# Side-chain changes in a minibinder against a Bacillaceae restriction endonuclease

Target, a restriction endonuclease from Bacillaceae: MGTCELSEREEVEPTVHHLLPKEMGGTFGATANLCIPCHKQIHALYKNAEIAARLTTIPELKEDAQLFRFIKWIRKQPPTKLIKIKKSNDRKRKR

Starting binder: NQIEEIEEEIEDDEEMLEIIEDFMNNGNNSPPTLAFYAEMAEQIEIYLEELRAALAAAKRAQRRRRRRRKRRRQQQQQQQQ

Co-folded model of the target and the binder:
């Protein structure tokens, strides 16, 4: 368990987000730990090319108007509120 | 204030459902992205049901406290007459 660097929620399961997307050359670059909802929301809103062009730092992500709408809400939520989304995704996986 | 806190949580969650609908309707969304939004909205609706039940319970408790205070005031007035 850790802290999401975007929502600042504590006791969340962190996922590794490459600040410059790996497809844009960021495989060995800086990373951030994000909770699953924040990580998914970035990629729901933006393709890798747009992330690489203007959203490669935590301050840039926090200042984005559409991400801010989501962050404003998610930061008030307990770490357990969206746990079923994680559980549902795990059940859809095949090894 | 418990009632005000519950009302604020309900308003926040209702607003987020509107934002999710906006993202789903006005974005160029893949099927996995639409599934993500649908699951989030479903969980928020479950939370809202719990919050609305808690609000109703808090309002009932408030009404019981008001009735007890009214009886006490009436007893005090009768003792002073």
């Amino acid at each position: 368990m850790g802290t999401c660097e975007l929502s600042e929620r504590e006791e969340v399961e962190p996922t590794v987000h490459h600040l410059l997307p790996k497809e844009m050359g960021g495989t060995f670059g800086a990373t951030a730990n994000l909770c699953i909802p924040c990580h998914k929301q970035i990629h729901a809103l933006y393709k890798n090319a747009e992330i690489a062009a203007r959203l490669t730092t935590i301050p840039e992500l926090k200042e984005d108007a559409q991400l801010f709408r989501f962050i404003k809400w998610i930061r008030k939520q307990p770490p357990t509120k969206l746990i079923k989304i994680k559980k549902s995704n795990d059940r859809k996986r095949k090894r | 204030n418990q009632i005000e806190e519950i009302e604020e949580e309900i308003e926040d969650d209702e607003e987020m459902l509107e934002i999710i609908e906006d993202f789903m309707n006005n974005g160029n969304n893949s099927p996995p992205t639409l599934a993500f939004y649908a699951e989030m909205a479903e969980q928020i609706e479950i939370y809202l049901e719990e919050l609305r039940a808690a609000l109703a319970a808090a309002k009932r408790a408030q009404r019981r406290r008001r009735r007890r205070r009214k009886r006490r005031r009436q007893q005090q007035q009768q003792q002073q007459q």

All structures and binding effects described here were predicted by computation, not measured.

## E50Y

Glu50, in binder helix 2, had no steady contact with the target. When evaluated, E50Y was predicted to bind more weakly than the baseline, here the starting design. Tyr50 found no partner either, while binder Tyr37 lost its hydrogen bond to target Gln41 and binder Tyr47 left target Lys81, suggesting an indirect cost.

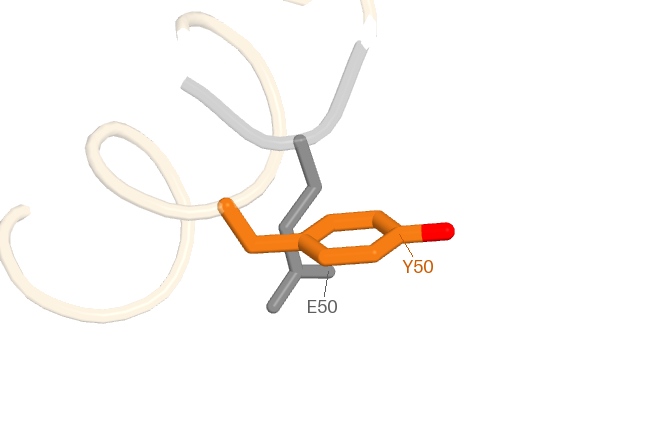
Close-up of E50Y, with no target residue near enough to draw; in close-ups, old side chains are gray, new ones orange and target residues blue. In every panel, a dashed line is a polar contact in that particular model; the text goes by what most predictions agree on, which may be fewer bonds.

## D12E+F36M+E39D

Asp12 in binder helix 1 formed a salt bridge with target Lys76. In helix 2, Phe36 lay against target Lys40, and Glu39 had no regular partner. As a result of D12E+F36M+E39D, much predicted affinity was lost. No reliable complex was modelled, so the cause could not be traced, although every charge had been preserved.

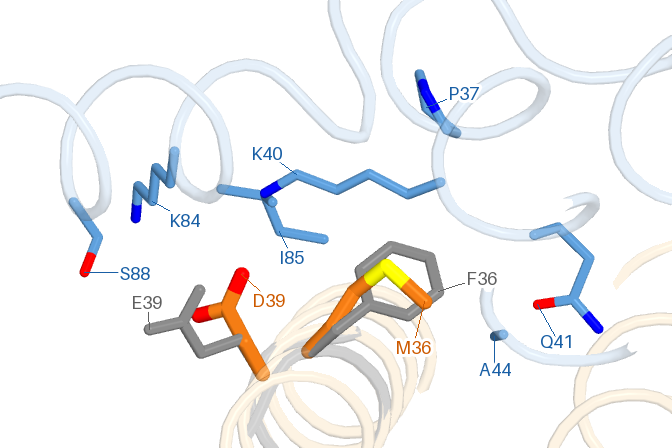
F36M and E39D, overlaid on the earlier pose, near target Lys40, Gln41, Ala44 and Lys84.

## A57E

Ala57 in binder helix 2 did not engage the target. A57E, when placed in the baseline, left predicted binding about where it was. Glu57 also stayed clear, probably too distant for its charge to matter, and was not kept.

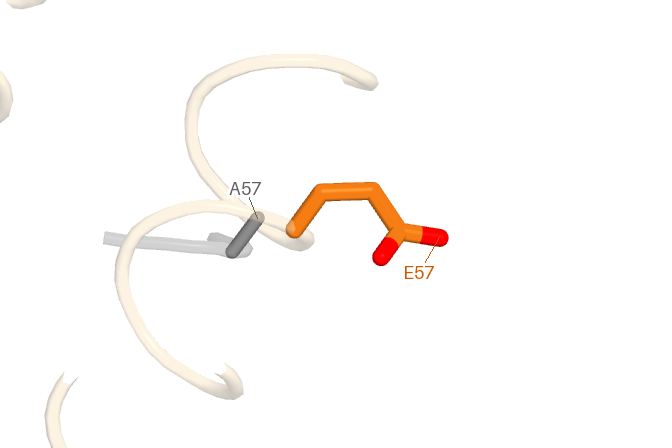
A57E, with no target residue close enough to show.

## D12L+Q43M+Y47F

Binder Asp12 paired with target Lys76, while Gln43 and Tyr47 rested on target loop residues Leu82 and Lys81, respectively. Relative to the baseline, D12L+Q43M+Y47F greatly lowered predicted affinity. The binder's placement became uncertain. Leucine cannot form a salt bridge, a plausible cost, but the other changes may have contributed.

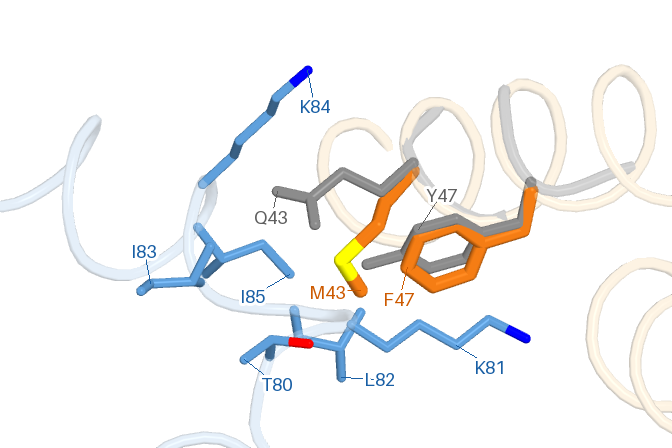
Q43M and Y47F, superimposed on the earlier pose, beside target Lys81, Leu82 and Ile83.

## D22T+M40L+Q43W

Binder Asp22 formed a salt bridge with target Arg69. Binder Met40 nestled against target Phe70 and Leu82, and binder Gln43 shared the Leu82 contact. With D22T+M40L+Q43W, the binder was expected to bind far less tightly. No dependable binding arrangement emerged. Charge loss, a branched replacement for flexible methionine, or tryptophan's bulk could each have been responsible.

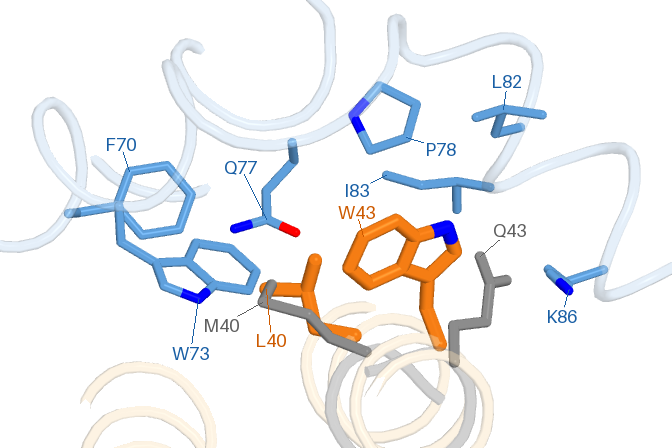
Q43W and M40L with target Phe70, Trp73, Leu82 and their neighbors.

## F23W+F36H+A54D

Binder Phe23 contacted target Leu45 and Gln66, binder Phe36 lay against target Lys40, and binder Ala54 had no partner. The F23W+F36H+A54D variant, set against the baseline, was a much stronger binder in prediction and became the new baseline.

Trp23 covered target Gln41, Leu45 and Phe70 and hydrogen-bonded to Gln66. His36 retained the Lys40 contact, Asp54 remained free, and binder Tyr37 gained packing against target Ala44. An indole offers both a broad ring and a hydrogen-bond donor, which may suit this partly polar patch, but no change was tested alone.

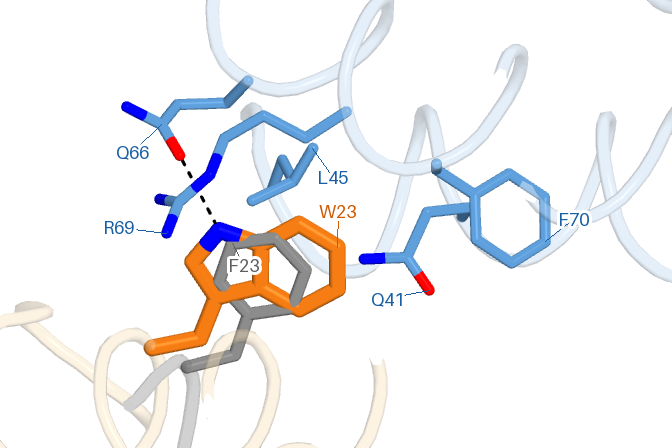
F23W among target Gln41, Leu45, Gln66, Arg69 and Phe70.

## E8Q+I19L+Y37F

In the new baseline, binder Glu8 formed a salt bridge with target Lys76 and binder Ile19 leaned on target Arg69. Binder Tyr37 hydrogen-bonded to target Gln41 and touched Ala44. On evaluation, E8Q+I19L+Y37F was predicted to bind more weakly than the baseline.

Leu19 and Phe37 preserved the packing, but Gln8 disengaged, Phe37 lacked the hydroxyl for the hydrogen bond, and binder Asp22 lost its bridge to Arg69. These polar losses together probably accounted for the decline.

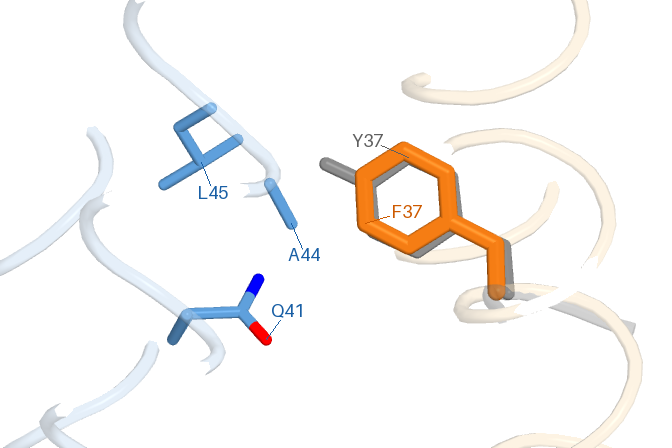
Y37F next to target Gln41, Ala44 and Leu45.

## I19L+M40V+Y47R

Binder Ile19 touched target Arg69, and binder Met40 reached target Phe70 and Leu82. Binder Tyr47 lay on target Lys81 and, in this baseline, hydrogen-bonded to the Leu82 backbone. I19L+M40V+Y47R resulted in a large loss of predicted affinity.

Leu19 stayed on Arg69, but the shorter Val40 met target Trp73 instead of its former partners, and Arg47 packed and hydrogen-bonded with target Gln77. Binder Asp13, Met16 and Asp22 lost their respective contacts with target Lys81, Phe70 and Arg69. Reduced hydrophobic reach and added positive charge near a lysine-rich loop were both plausible causes.

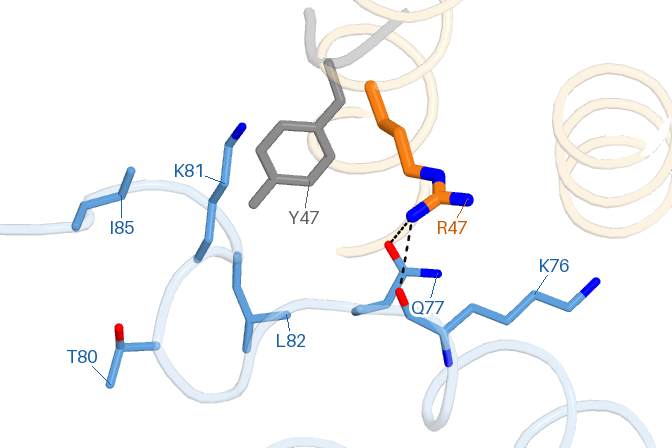
Y47R near target Lys76, Gln77, Lys81 and Leu82.

## Q43E

Binder Gln43 rested against target Leu82. Introduced into the baseline, Q43E left modelled binding essentially unmoved and was not retained. Glu43 kept the contact, although binder Met16 lost touch with target Phe70. The similar shapes of glutamine and glutamate likely mattered more here than charge.

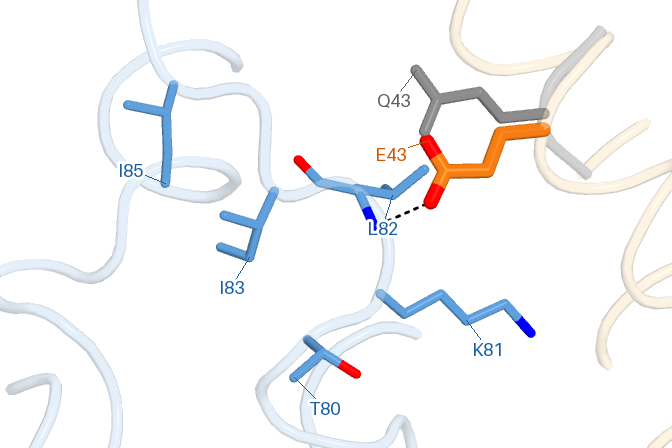
Q43E beside target Lys81, Leu82 and Ile83.

## E8R+M16E+Y37M

Binder Glu8 paired with target Lys76, binder Met16 lay against target Phe70 and Trp73, and binder Tyr37 engaged target Gln41 and Ala44. Compared with the baseline, E8R+M16E+Y37M sharply lowered predicted affinity. The complex could not be modelled reliably. Charge reversal beside a lysine, a carboxylate against aromatic rings and removal of the tyrosine hydroxyl were all possible liabilities.

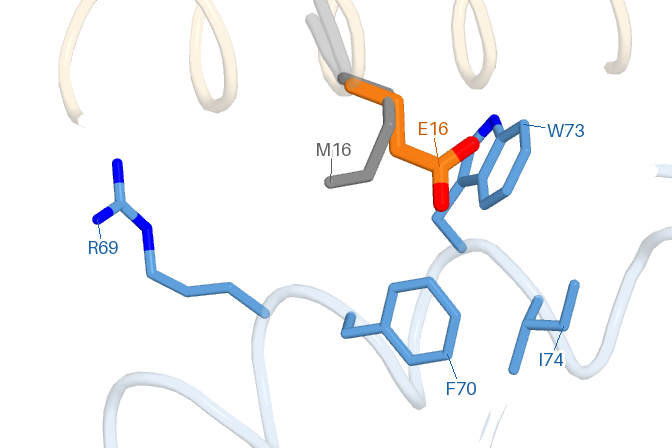
M16E, overlaid on the earlier pose, with target Arg69, Phe70, Trp73 and Ile74.

## D12N+I19V+Y37T

Binder Asp12 bridged to target Lys76, binder Ile19 contacted target Arg69, and binder Tyr37 met target Gln41 and Ala44. With D12N+I19V+Y37T, much looser binding was expected. Val19 still reached Arg69, but neutral Asn12 only grazed target Trp73 and Lys76. Thr37 made no lasting contact despite its hydroxyl, suggesting that this position also needed tyrosine's length.

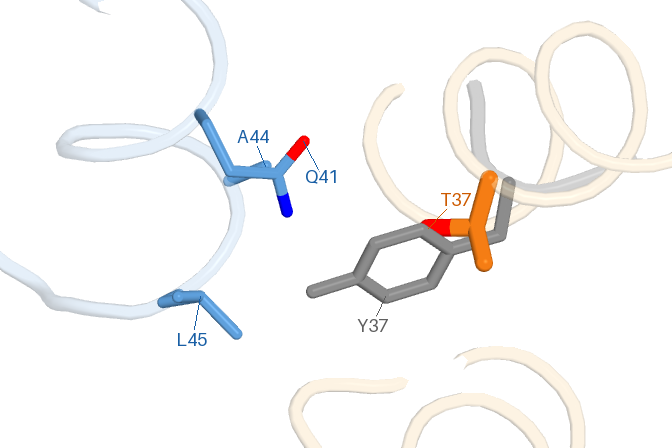
Y37T opposite target Gln41, Ala44 and Leu45.

## D12Y+M16E+Y47F

Binder Asp12, Met16 and Tyr47 engaged, respectively, target Lys76, the Phe70 and Trp73 rings, and the loop at Lys81 and Leu82. The D12Y+M16E+Y47F variant was computed to be a far weaker binder than the baseline. Its position on the target was unresolved. Removing a salt bridge while charging a hydrophobic contact offered a likely, though unisolated, explanation.

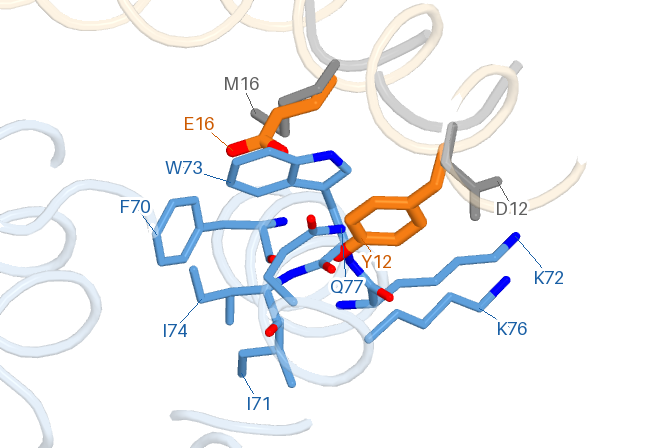
M16E and D12Y, superimposed on the earlier pose, near target Phe70, Trp73 and Lys76.

## Y47P

Tyr47 in binder helix 2 lay along target Lys81 and hydrogen-bonded to the backbone of Leu82. When evaluated, Y47P was predicted to bind more strongly than the baseline, and it was carried forward with F23W+F36H+A54D.

Pro47 merely brushed Lys81, and binder Asp13 lost its salt bridge to that lysine, so the contacts did not explain the gain. Proline can bend or interrupt a helix and may have altered the fit beside the target loop, but this remained conjecture.

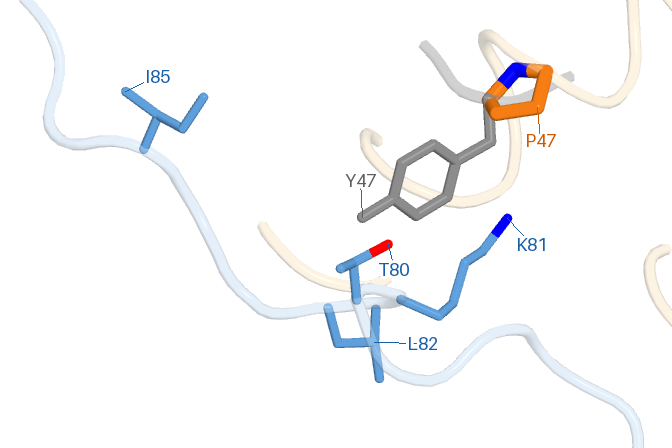
Y47P with target Thr80, Lys81, Leu82 and Ile85.

## Q2E

Gln2, at the start of binder helix 1, made no persistent target contact. As a result of Q2E, predicted affinity was neither appreciably gained nor lost. Glu2 likewise lay outside the interface, and the baseline was unchanged.

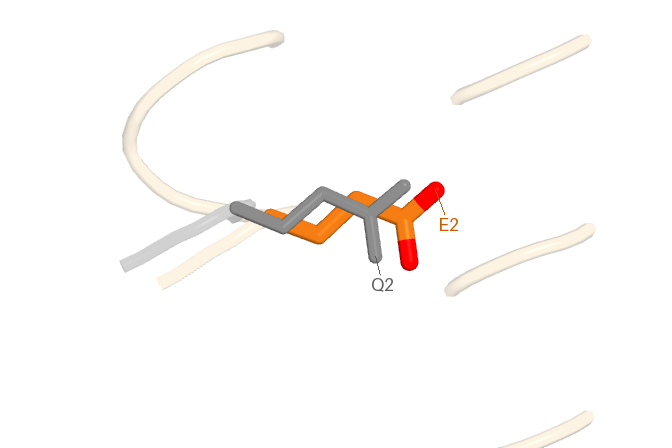
Q2E, with no target residue within drawing range.

## E39R+E42R+E45R

In binder helix 2, Glu39 and Glu42 only skimmed target Lys87, and Glu45 had no partner. E39R+E42R+E45R, when placed in the baseline, left predicted binding roughly where it was. None of the arginines engaged the target steadily, suggesting that charge mattered little at these peripheral positions. The changes were not kept.

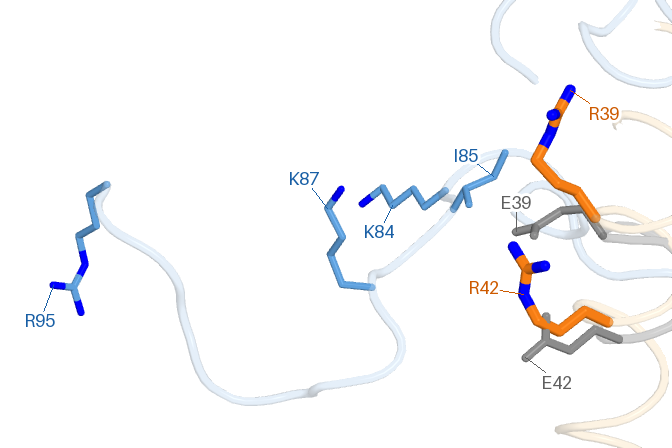
E42R and E39R near target Lys84, Ile85, Lys87 and Arg95.

## D12F

Binder Asp12 shared target Lys76 with binder Glu8, each forming a salt bridge. Against the baseline, D12F greatly reduced predicted affinity.

Phe12 packed against target Lys72, Trp73 and Lys76, and binder Trp23, Met40 and Gln43 gained packing with target Gln66, Trp73 and Lys81, respectively. However, the Asp12 bridge disappeared, as did the bridges from binder Glu8 to Lys76 and binder Asp22 to target Arg69, and the hydrogen bond from binder Asp13 to Trp73. Extra packing apparently could not replace this polar network.

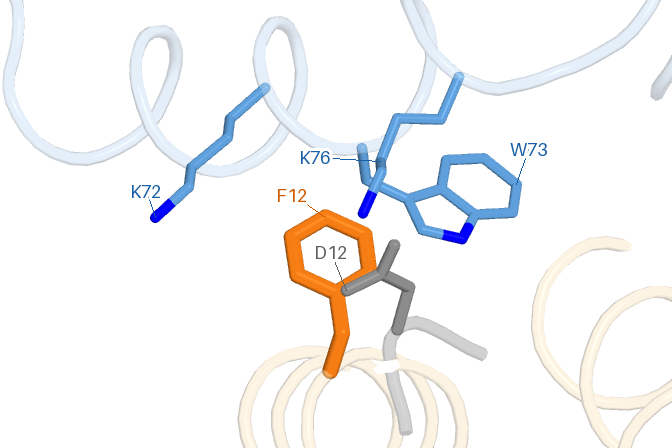
D12F with target Lys72, Trp73 and Lys76.

## E8M+H36F+Y37I

Binder Glu8 paired with target Lys76. Binder His36 and Tyr37 lay against target Lys40 and Ala44, respectively, and both now hydrogen-bonded to target Gln41. With E8M+H36F+Y37I, the binder was expected to bind much less tightly.

Met8 and Ile37 had no stable partners. Phe36 spread over Lys40, Gln41 and Ala44, and binder Asp12 and Trp23 added packing with target Lys76 and Gln66, respectively. The lost salt bridge and hydrogen bonds probably outweighed these additions.

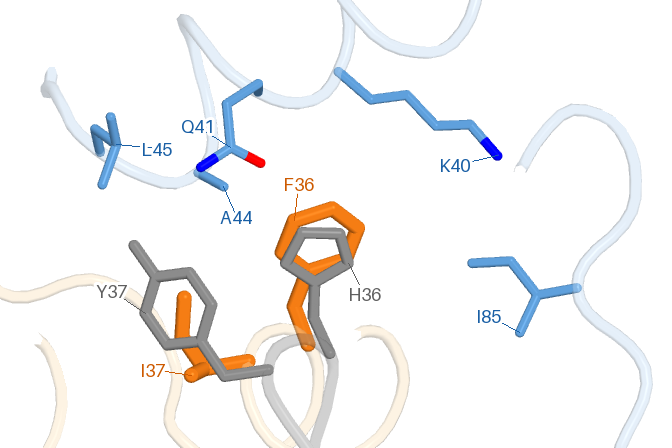
H36F and Y37I facing target Lys40, Gln41, Ala44 and Leu45.

## A61W

Ala61, far along binder helix 2, had no steady target contact. The A61W variant, set against the baseline, was an approximately equivalent binder in prediction. Trp61 found no partner, presumably being too remote, and was not adopted.

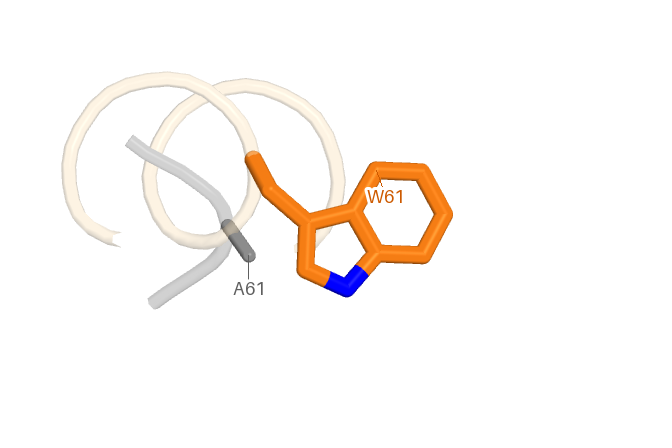
A61W, with no target residue near enough to appear.

## Final design and the target's predicted preferences

The best design carried F23W+F36H+Y47P+A54D. Its interface was modelled with confidence, and it was predicted to bind far more strongly than the starting design.

Final binder: NQIEEIEEEIEDDEEMLEIIEDWMNNGNNSPPTLAHYAEMAEQIEIPLEELRADLAAAKRAQRRRRRRRKRRRQQQQQQQQ

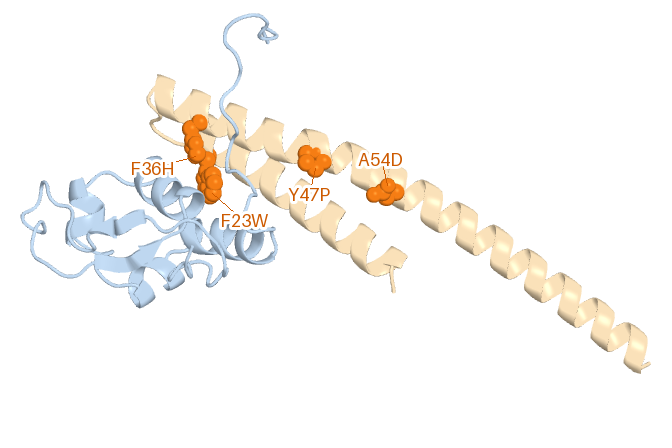
The final complex, with the target pale blue, the binder pale orange and side chains that differ from the start as orange spheres.

The predictions favored a hydrophobic center bordered by acidic and hydrogen-bonding side chains. At the center, binder Met16, Met40 and Ile44 covered target Phe70, Trp73 and Leu82 between them, while binder Trp23 spanned target Gln41, Leu45 and Phe70 and hydrogen-bonded to Gln66. Along helix 1, the favored arrangement placed binder Glu8 and Asp12 at target Lys76, Asp13 at target Trp73, and Asp22 and aliphatic Ile19 at target Arg69. On helix 2, it placed the polar rings of His36 and Tyr37 at target Gln41, with Thr33 against target Ala44. Glutamine or glutamate served at binder position 43, and proline was preferred to tyrosine at 47 for unclear reasons.

The predictions argued against trading polar contacts for hydrophobic bulk, most directly at binder Asp12. Every variant replacing binder Glu8, Met16, Tyr37 or Met40 also fared worse, although always alongside other changes. Changes away from the interface generally offered no predicted benefit, and E50Y showed that they could still carry a cost.